Biochemist: What is the target, and where does the binder sit?

Structural biologist: It is the Flavobacteriales UPF0301 protein EA392_03845, or possibly one domain of it. The site spans strands, loops and a helical stretch, mixing hydrophobic and charged residues. All structures and binding effects here are computed, not measured.

Biochemist: The target sequence is: MIDFTPPNKLAPQRGRILISYPYLDDPFFKRTVVLLCEHNDEGSFGFVLNKYIDVQLDELIEDLPRFDGRIALGGPVQTSNLFYLHTLGDTLAGSAEVMKGLYMGGDYEALREAMSTRKLSPDDIRFFVGYSGWSEGQLEEELKENAWLISETEASLVMDTETDKLWQDVLRRMGSPYRVLSNMPEDPSLN

The starting 65-residue minibinder is: MGFLEILDLFMKGKYDEFFEEGKKRYNLTDEQVKELREEYEKKKDKMDVSEQLVFLFRNFKRLQN

How does L7F/R58K fare?

Structural biologist: It is predicted to bind much worse. Binder Phe7 keeps leucine's contacts with target Thr79 and Val129 and adds Ile53 and Leu73, but binder Leu53 loses Leu73, perhaps displaced by the ring. Lys58 fails to keep arginine's salt bridge to target Asp54.

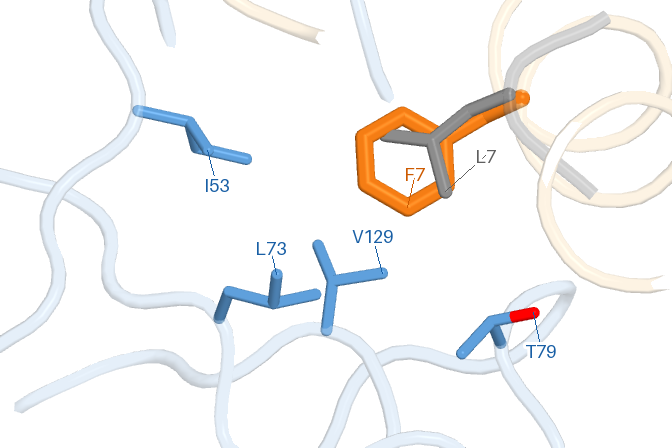
L7F near target Ile53, Leu73, Thr79 and Val129, with the old side chain gray, the new orange and target residues blue. The close-ups each come from a single predicted structure, whose polar contacts are dashed; the discussion ignores those that don't recur across predictions.

Biochemist: What about M11V/D48N?

Structural biologist: Predicted binding is greatly reduced, with no reliable pose. In the parent sequence, Met11 rests against target Phe28, Pro76 and Thr79, and Asp48 pairs with target Lys51. Valine's shorter reach or asparagine's lack of charge could be responsible.

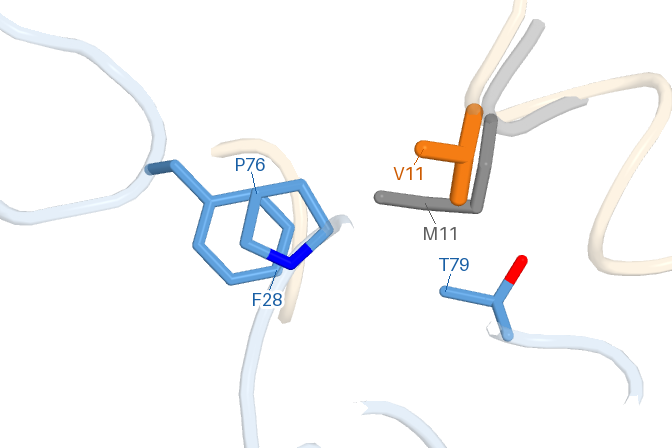
M11V beside target Phe28, Pro76 and Thr79.

Biochemist: And D8Y/M11Q/S50V?

Structural biologist: The combination is predicted to be strongly deleterious, and its placement is uncertain. It replaces Asp8, which hydrogen-bonds to target Thr79, makes position 11 polar, and enlarges Ser50 next to target Lys51. Their effects cannot be separated.

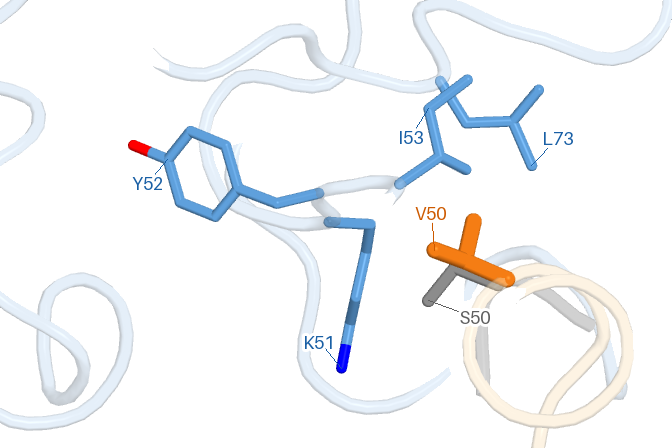
S50V overlaid on the parent's pose, near target Lys51, Tyr52, Ile53 and Leu73.

Biochemist: What does F3L/L4K/L7I do?

Structural biologist: This mutant is predicted to bind worse. Leu3 keeps target Val55 and Leu60 and adds Glu59, while Ile7 only grazes the target. Lys4 hydrogen-bonds to target Leu60's backbone but gives up leucine's contact with Val129. A charge in this largely hydrophobic spot may be costly.

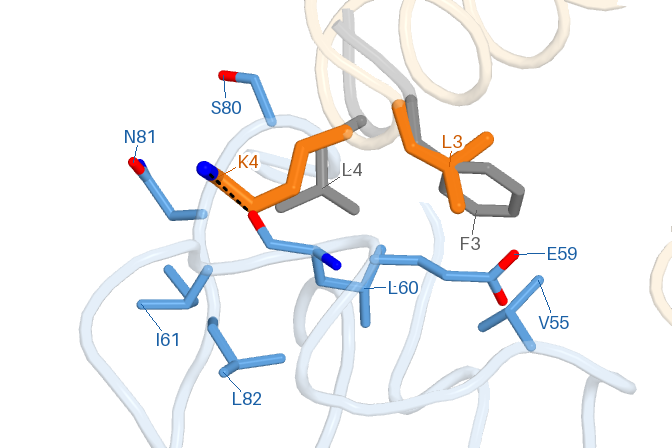
L4K and F3L near target Val55, Glu59, Leu60 and Ser80.

Biochemist: How about L4M/D48Y?

Structural biologist: Predicted binding is sharply reduced, and no convincing complex forms. Flexible methionine replaces Leu4 against target Leu60, Ser80 and Val129, while tyrosine cannot supply Asp48's salt bridge to target Lys51.

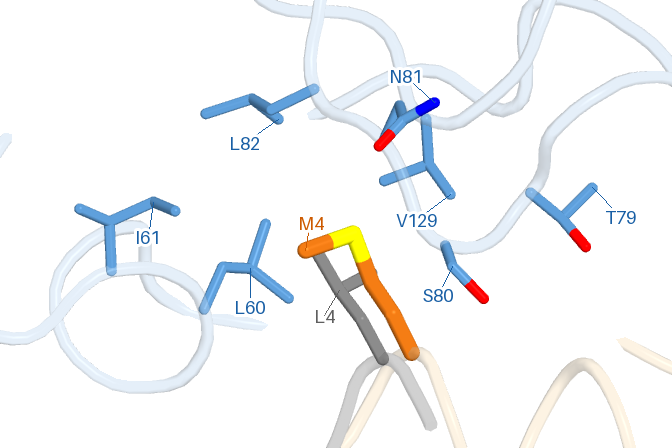
L4M near target Leu60, Ser80 and Val129.

Biochemist: And D8H/L53R?

Structural biologist: It is predicted to bind far worse, without a dependable pose. Binder Leu53 normally lies against target Leu73, presumably a poor neighbor for charged arginine. Histidine may also miss Asp8's hydrogen bond to target Thr79.

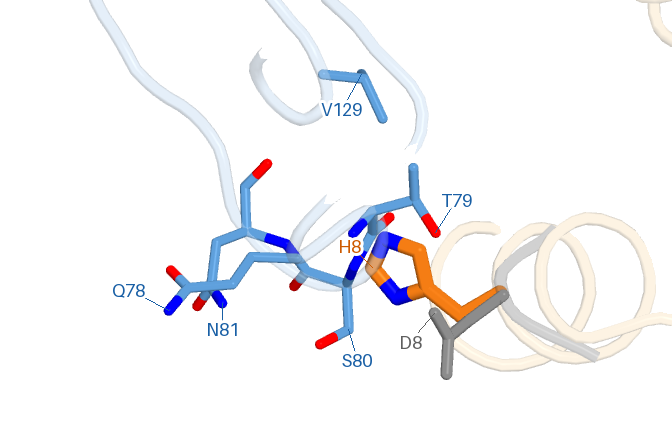
D8H overlaid on the parent's pose, near target Thr79, Ser80 and Asn81.

Biochemist: What happens with L4M/L53M?

Structural biologist: The pair is predicted to be highly deleterious, leaving the binding mode unresolved. Both positions stay hydrophobic, so shape may matter where the leucines meet target Leu60, Val129 and Leu73.

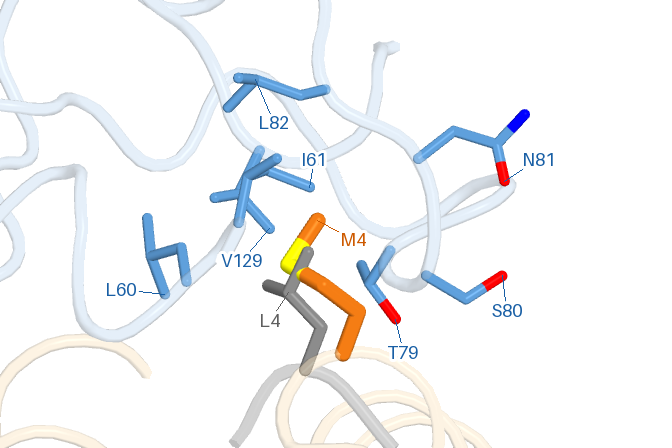
L4M beside target Leu60, Ile61 and Val129.

Biochemist: And L7E/M11V?

Structural biologist: Predicted binding is much reduced, with no trustworthy arrangement. Glutamate would bring a charge to where Leu7 meets target Val129, and valine may fall short of Met11's partner, target Phe28.

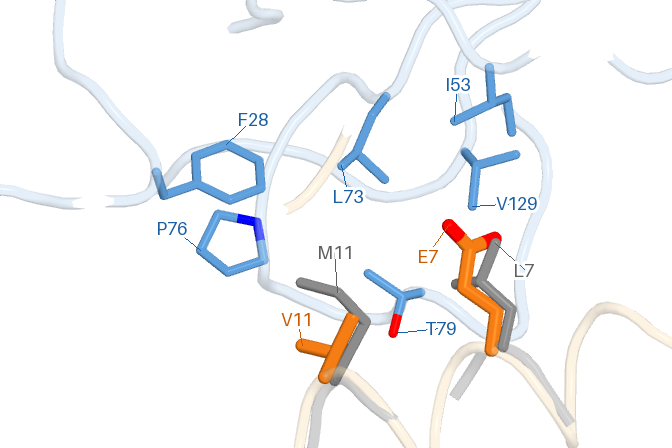
L7E and M11V overlaid on the parent's pose, near target Phe28, Pro76, Thr79 and Val129.

Biochemist: What about S50I/R58E?

Structural biologist: This one is predicted to bind much worse and cannot be placed reliably. Glutamate could turn Arg58's attraction to target Asp54 into repulsion, and isoleucine may crowd Ser50's place beside target Lys51.

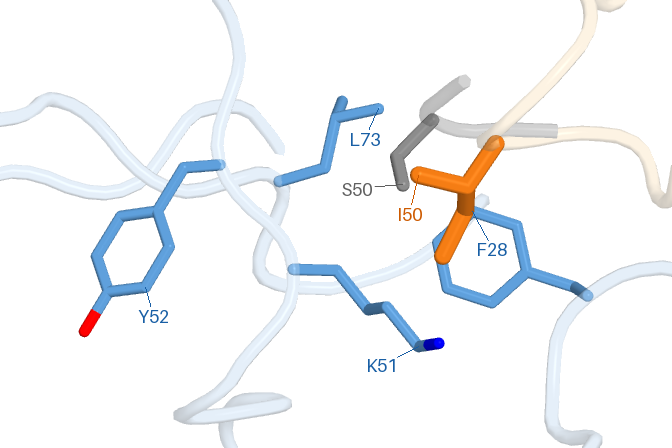
S50I near target Phe28, Lys51, Tyr52 and Leu73.

Biochemist: How does F3L/D48N do?

Structural biologist: It is predicted to be strongly deleterious, with the pose in doubt. Leu3 was compatible with a defined complex in F3L/L4K/L7I, so suspicion falls more on losing Asp48's charge opposite target Lys51.

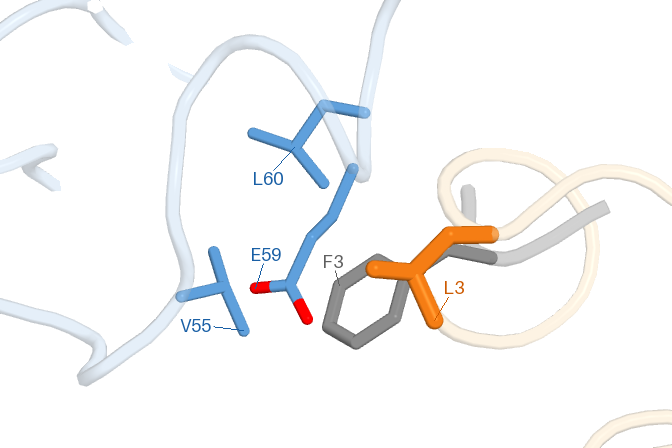
F3L near target Val55, Glu59 and Leu60.

Biochemist: And L7I/K61R?

Structural biologist: Predicted binding is improved, and this becomes the parent sequence. Lys61 paired with target Glu59; Arg61 instead forms a salt bridge with target Asp54 and hydrogen-bonds to its backbone, a dual role that suits guanidinium. Ile7 touches the target more lightly than leucine, while binder Met11 gains target Leu73 and Asp48 packs against target Lys51. Neither change can be credited alone.

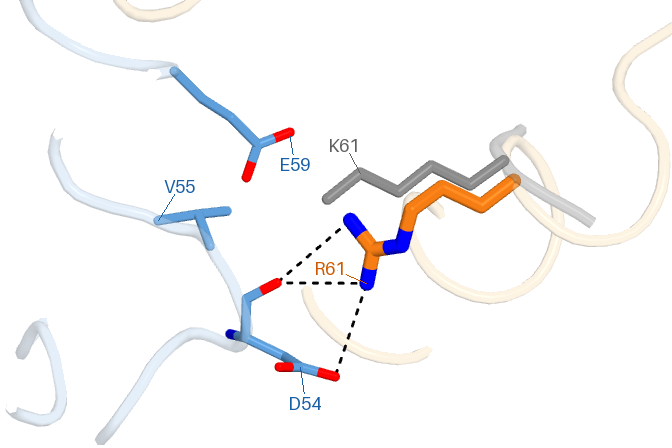
K61R beside target Asp54, Val55 and Glu59.

Biochemist: What does V54I/R58K do?

Structural biologist: It is predicted to bind far worse. Binder Ile54 touches target Ile53 and Asp54 just as valine did, but Lys58 again finds no lasting partner, and Asp48 loses its packing against target Lys51. Arginine's reach and broad charged head seem important at 58.

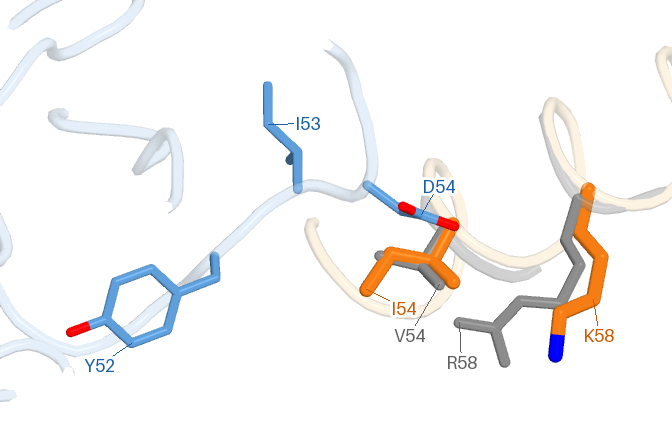
V54I and R58K near target Tyr52, Ile53 and Asp54.

Biochemist: And L4D/D8N?

Structural biologist: Predicted binding is heavily reduced, and no clear pose emerges. Aspartate puts a charge where Leu4 contacts target Leu60, Ile61 and Val129. Asparagine could still hydrogen-bond to target Thr79, so its share is unclear.

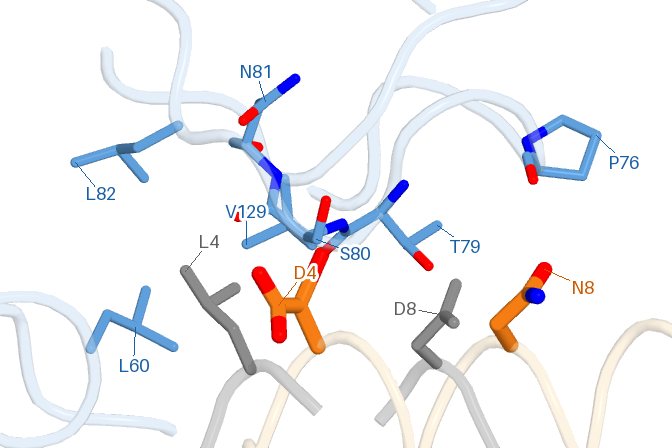
L4D and D8N near target Leu60, Thr79, Ser80 and Val129.

Biochemist: How about F3V/V49T?

Structural biologist: The pair is predicted to be beneficial and joins the parent sequence. Thr49 keeps valine's backbone hydrogen bond to target Pro27 and its contact with Phe28, and adds another bond to Pro27's backbone, plausibly through its hydroxyl. Val3 retains target Glu59 and Leu60 but leaves Val55, which binder Phe57 now touches. Asp8 gains a hydrogen bond to target Ser80's backbone, though Asp48 loses packing on Lys51.

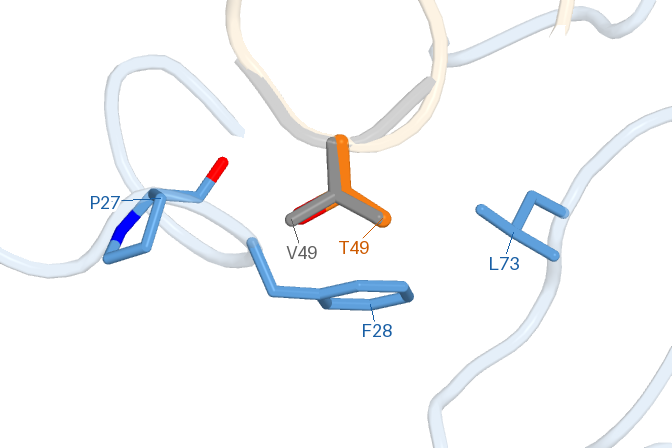
V49T beside target Pro27, Phe28 and Leu73.

Biochemist: And V3M/T49E?

Structural biologist: That mutant is predicted to bind worse. Met3 has the same partners as valine, but Glu49 keeps only target Phe28 and loses the hydrogen bonds to Pro27, a likely cost. Asp8's bond to target Ser80 and binder Leu53's contact with target Leu73 also disappear.

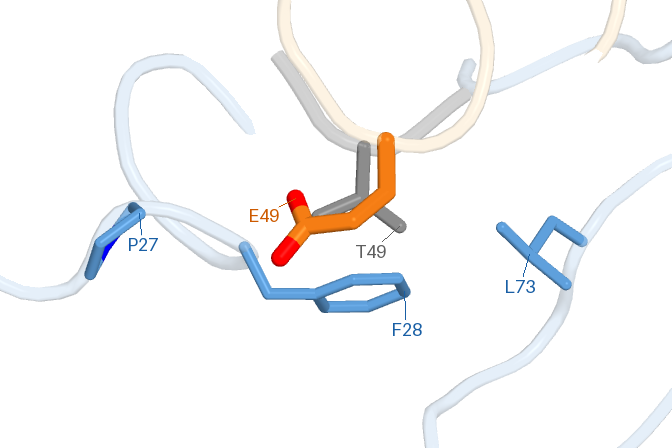
T49E beside target Pro27, Phe28 and Leu73.

Biochemist: What about V3A/D8V/L53A?

Structural biologist: Predicted binding is greatly reduced, with no credible placement. Valine cannot make Asp8's side-chain hydrogen bonds, and the alanines offer less surface to target Leu60, Ile53 and Leu73.

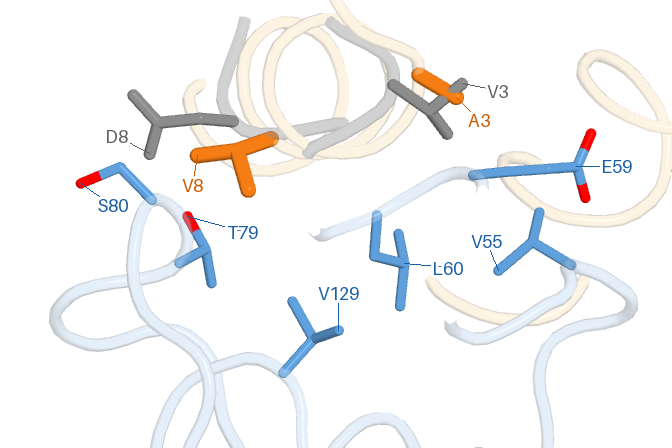
D8V and V3A overlaid on the parent's pose, near target Glu59, Leu60, Thr79 and Ser80.

Biochemist: And L4I/S50A/V54S?

Structural biologist: It is predicted to bind better, and all three changes enter the parent sequence. Ile4 adds target Ile61 and Leu82 to leucine's contacts, and Ala50 touches target Leu73 as well as Lys51. Ser54 trades valine's packing on target Ile53 for hydrogen bonds to the backbone of Tyr52 and Asp54, suggesting that a small polar group suits this spot. Elsewhere, binder Arg25 pairs with target Glu62, Thr49 reaches Leu73, and Asp48 packs against Lys51 again.

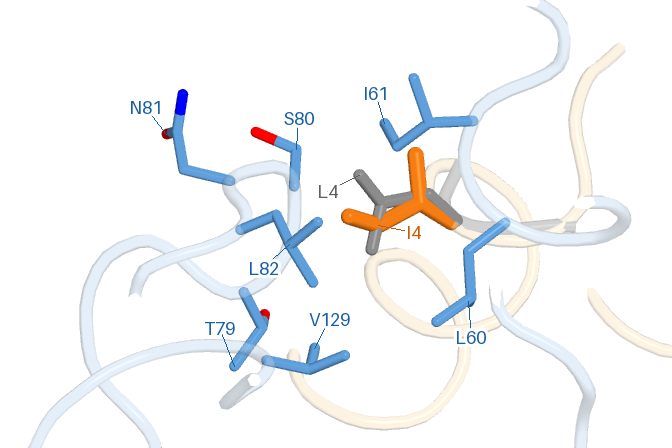
L4I near target Leu60, Ile61, Leu82 and Val129.

Biochemist: What does I7L/D8F/S54L do?

Structural biologist: It is predicted to be severely deleterious, with no well-defined complex. Leu7 restores the starting residue, so the likelier causes are hydrophobic groups replacing Asp8 and Ser54, which hydrogen-bond to target Thr79 and Ser80, and to Tyr52 and Asp54, respectively.

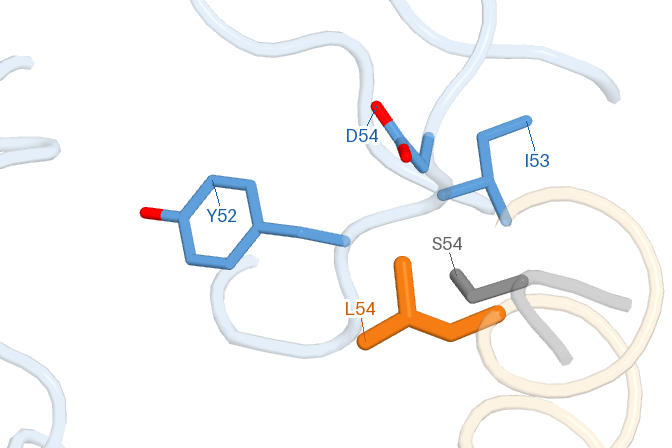
S54L near target Tyr52, Ile53 and Asp54.

Biochemist: Which design is best overall?

Structural biologist: The one carrying F3V/L4I/L7I/V49T/S50A/V54S/K61R is predicted to bind far better than the start, with a confidently modelled interface. Its sequence is: MGVIEIIDLFMKGKYDEFFEEGKKRYNLTDEQVKELREEYEKKKDKMDTAEQLSFLFRNFRRLQN

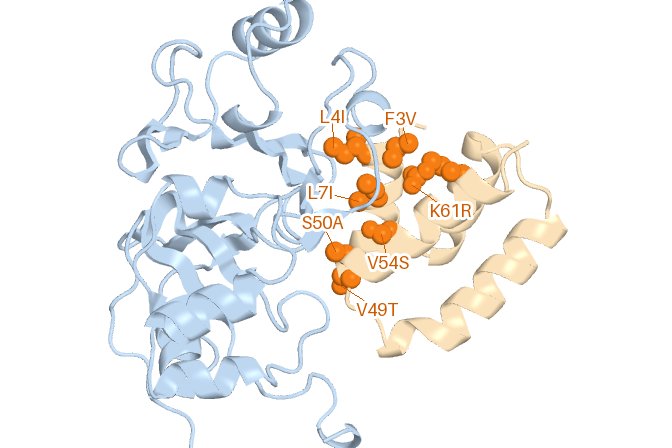
The final complex, with the target pale blue, the binder pale orange and side chains differing from the start as orange spheres.

Biochemist: So what does this target want from a binder?

Structural biologist: The predictions favor well-fitted hydrophobic side chains flanked by polar anchors, though every mutant combined changes, so individual preferences are inferred. On the binder's first helix, they favor Val3 and Ile4 around target Leu60, a lightly touching Ile7, Met11 against target Phe28 and Leu73, and Asp8 bonding to target Thr79 and Ser80.

On the fourth helix, they favor small residues at 49, 50 and 54, with threonine and serine bonding to target backbone and alanine between them. Binder Leu53 covers target Ile53 and Leu73, and Phe57 covers Val55. Charges should complement the target's: binder Asp48 for Lys51, Arg58 and Arg61 for Asp54, with Arg61 also reaching Glu59, and Arg25 for Glu62.

They argue against charges at 4, 7 and 53, and bulk at 50 and 54. Every mutant replacing binder Asp8, Met11, Asp48, Leu53 or Arg58 is predicted to bind much worse, even with a substitute as similar as lysine for arginine.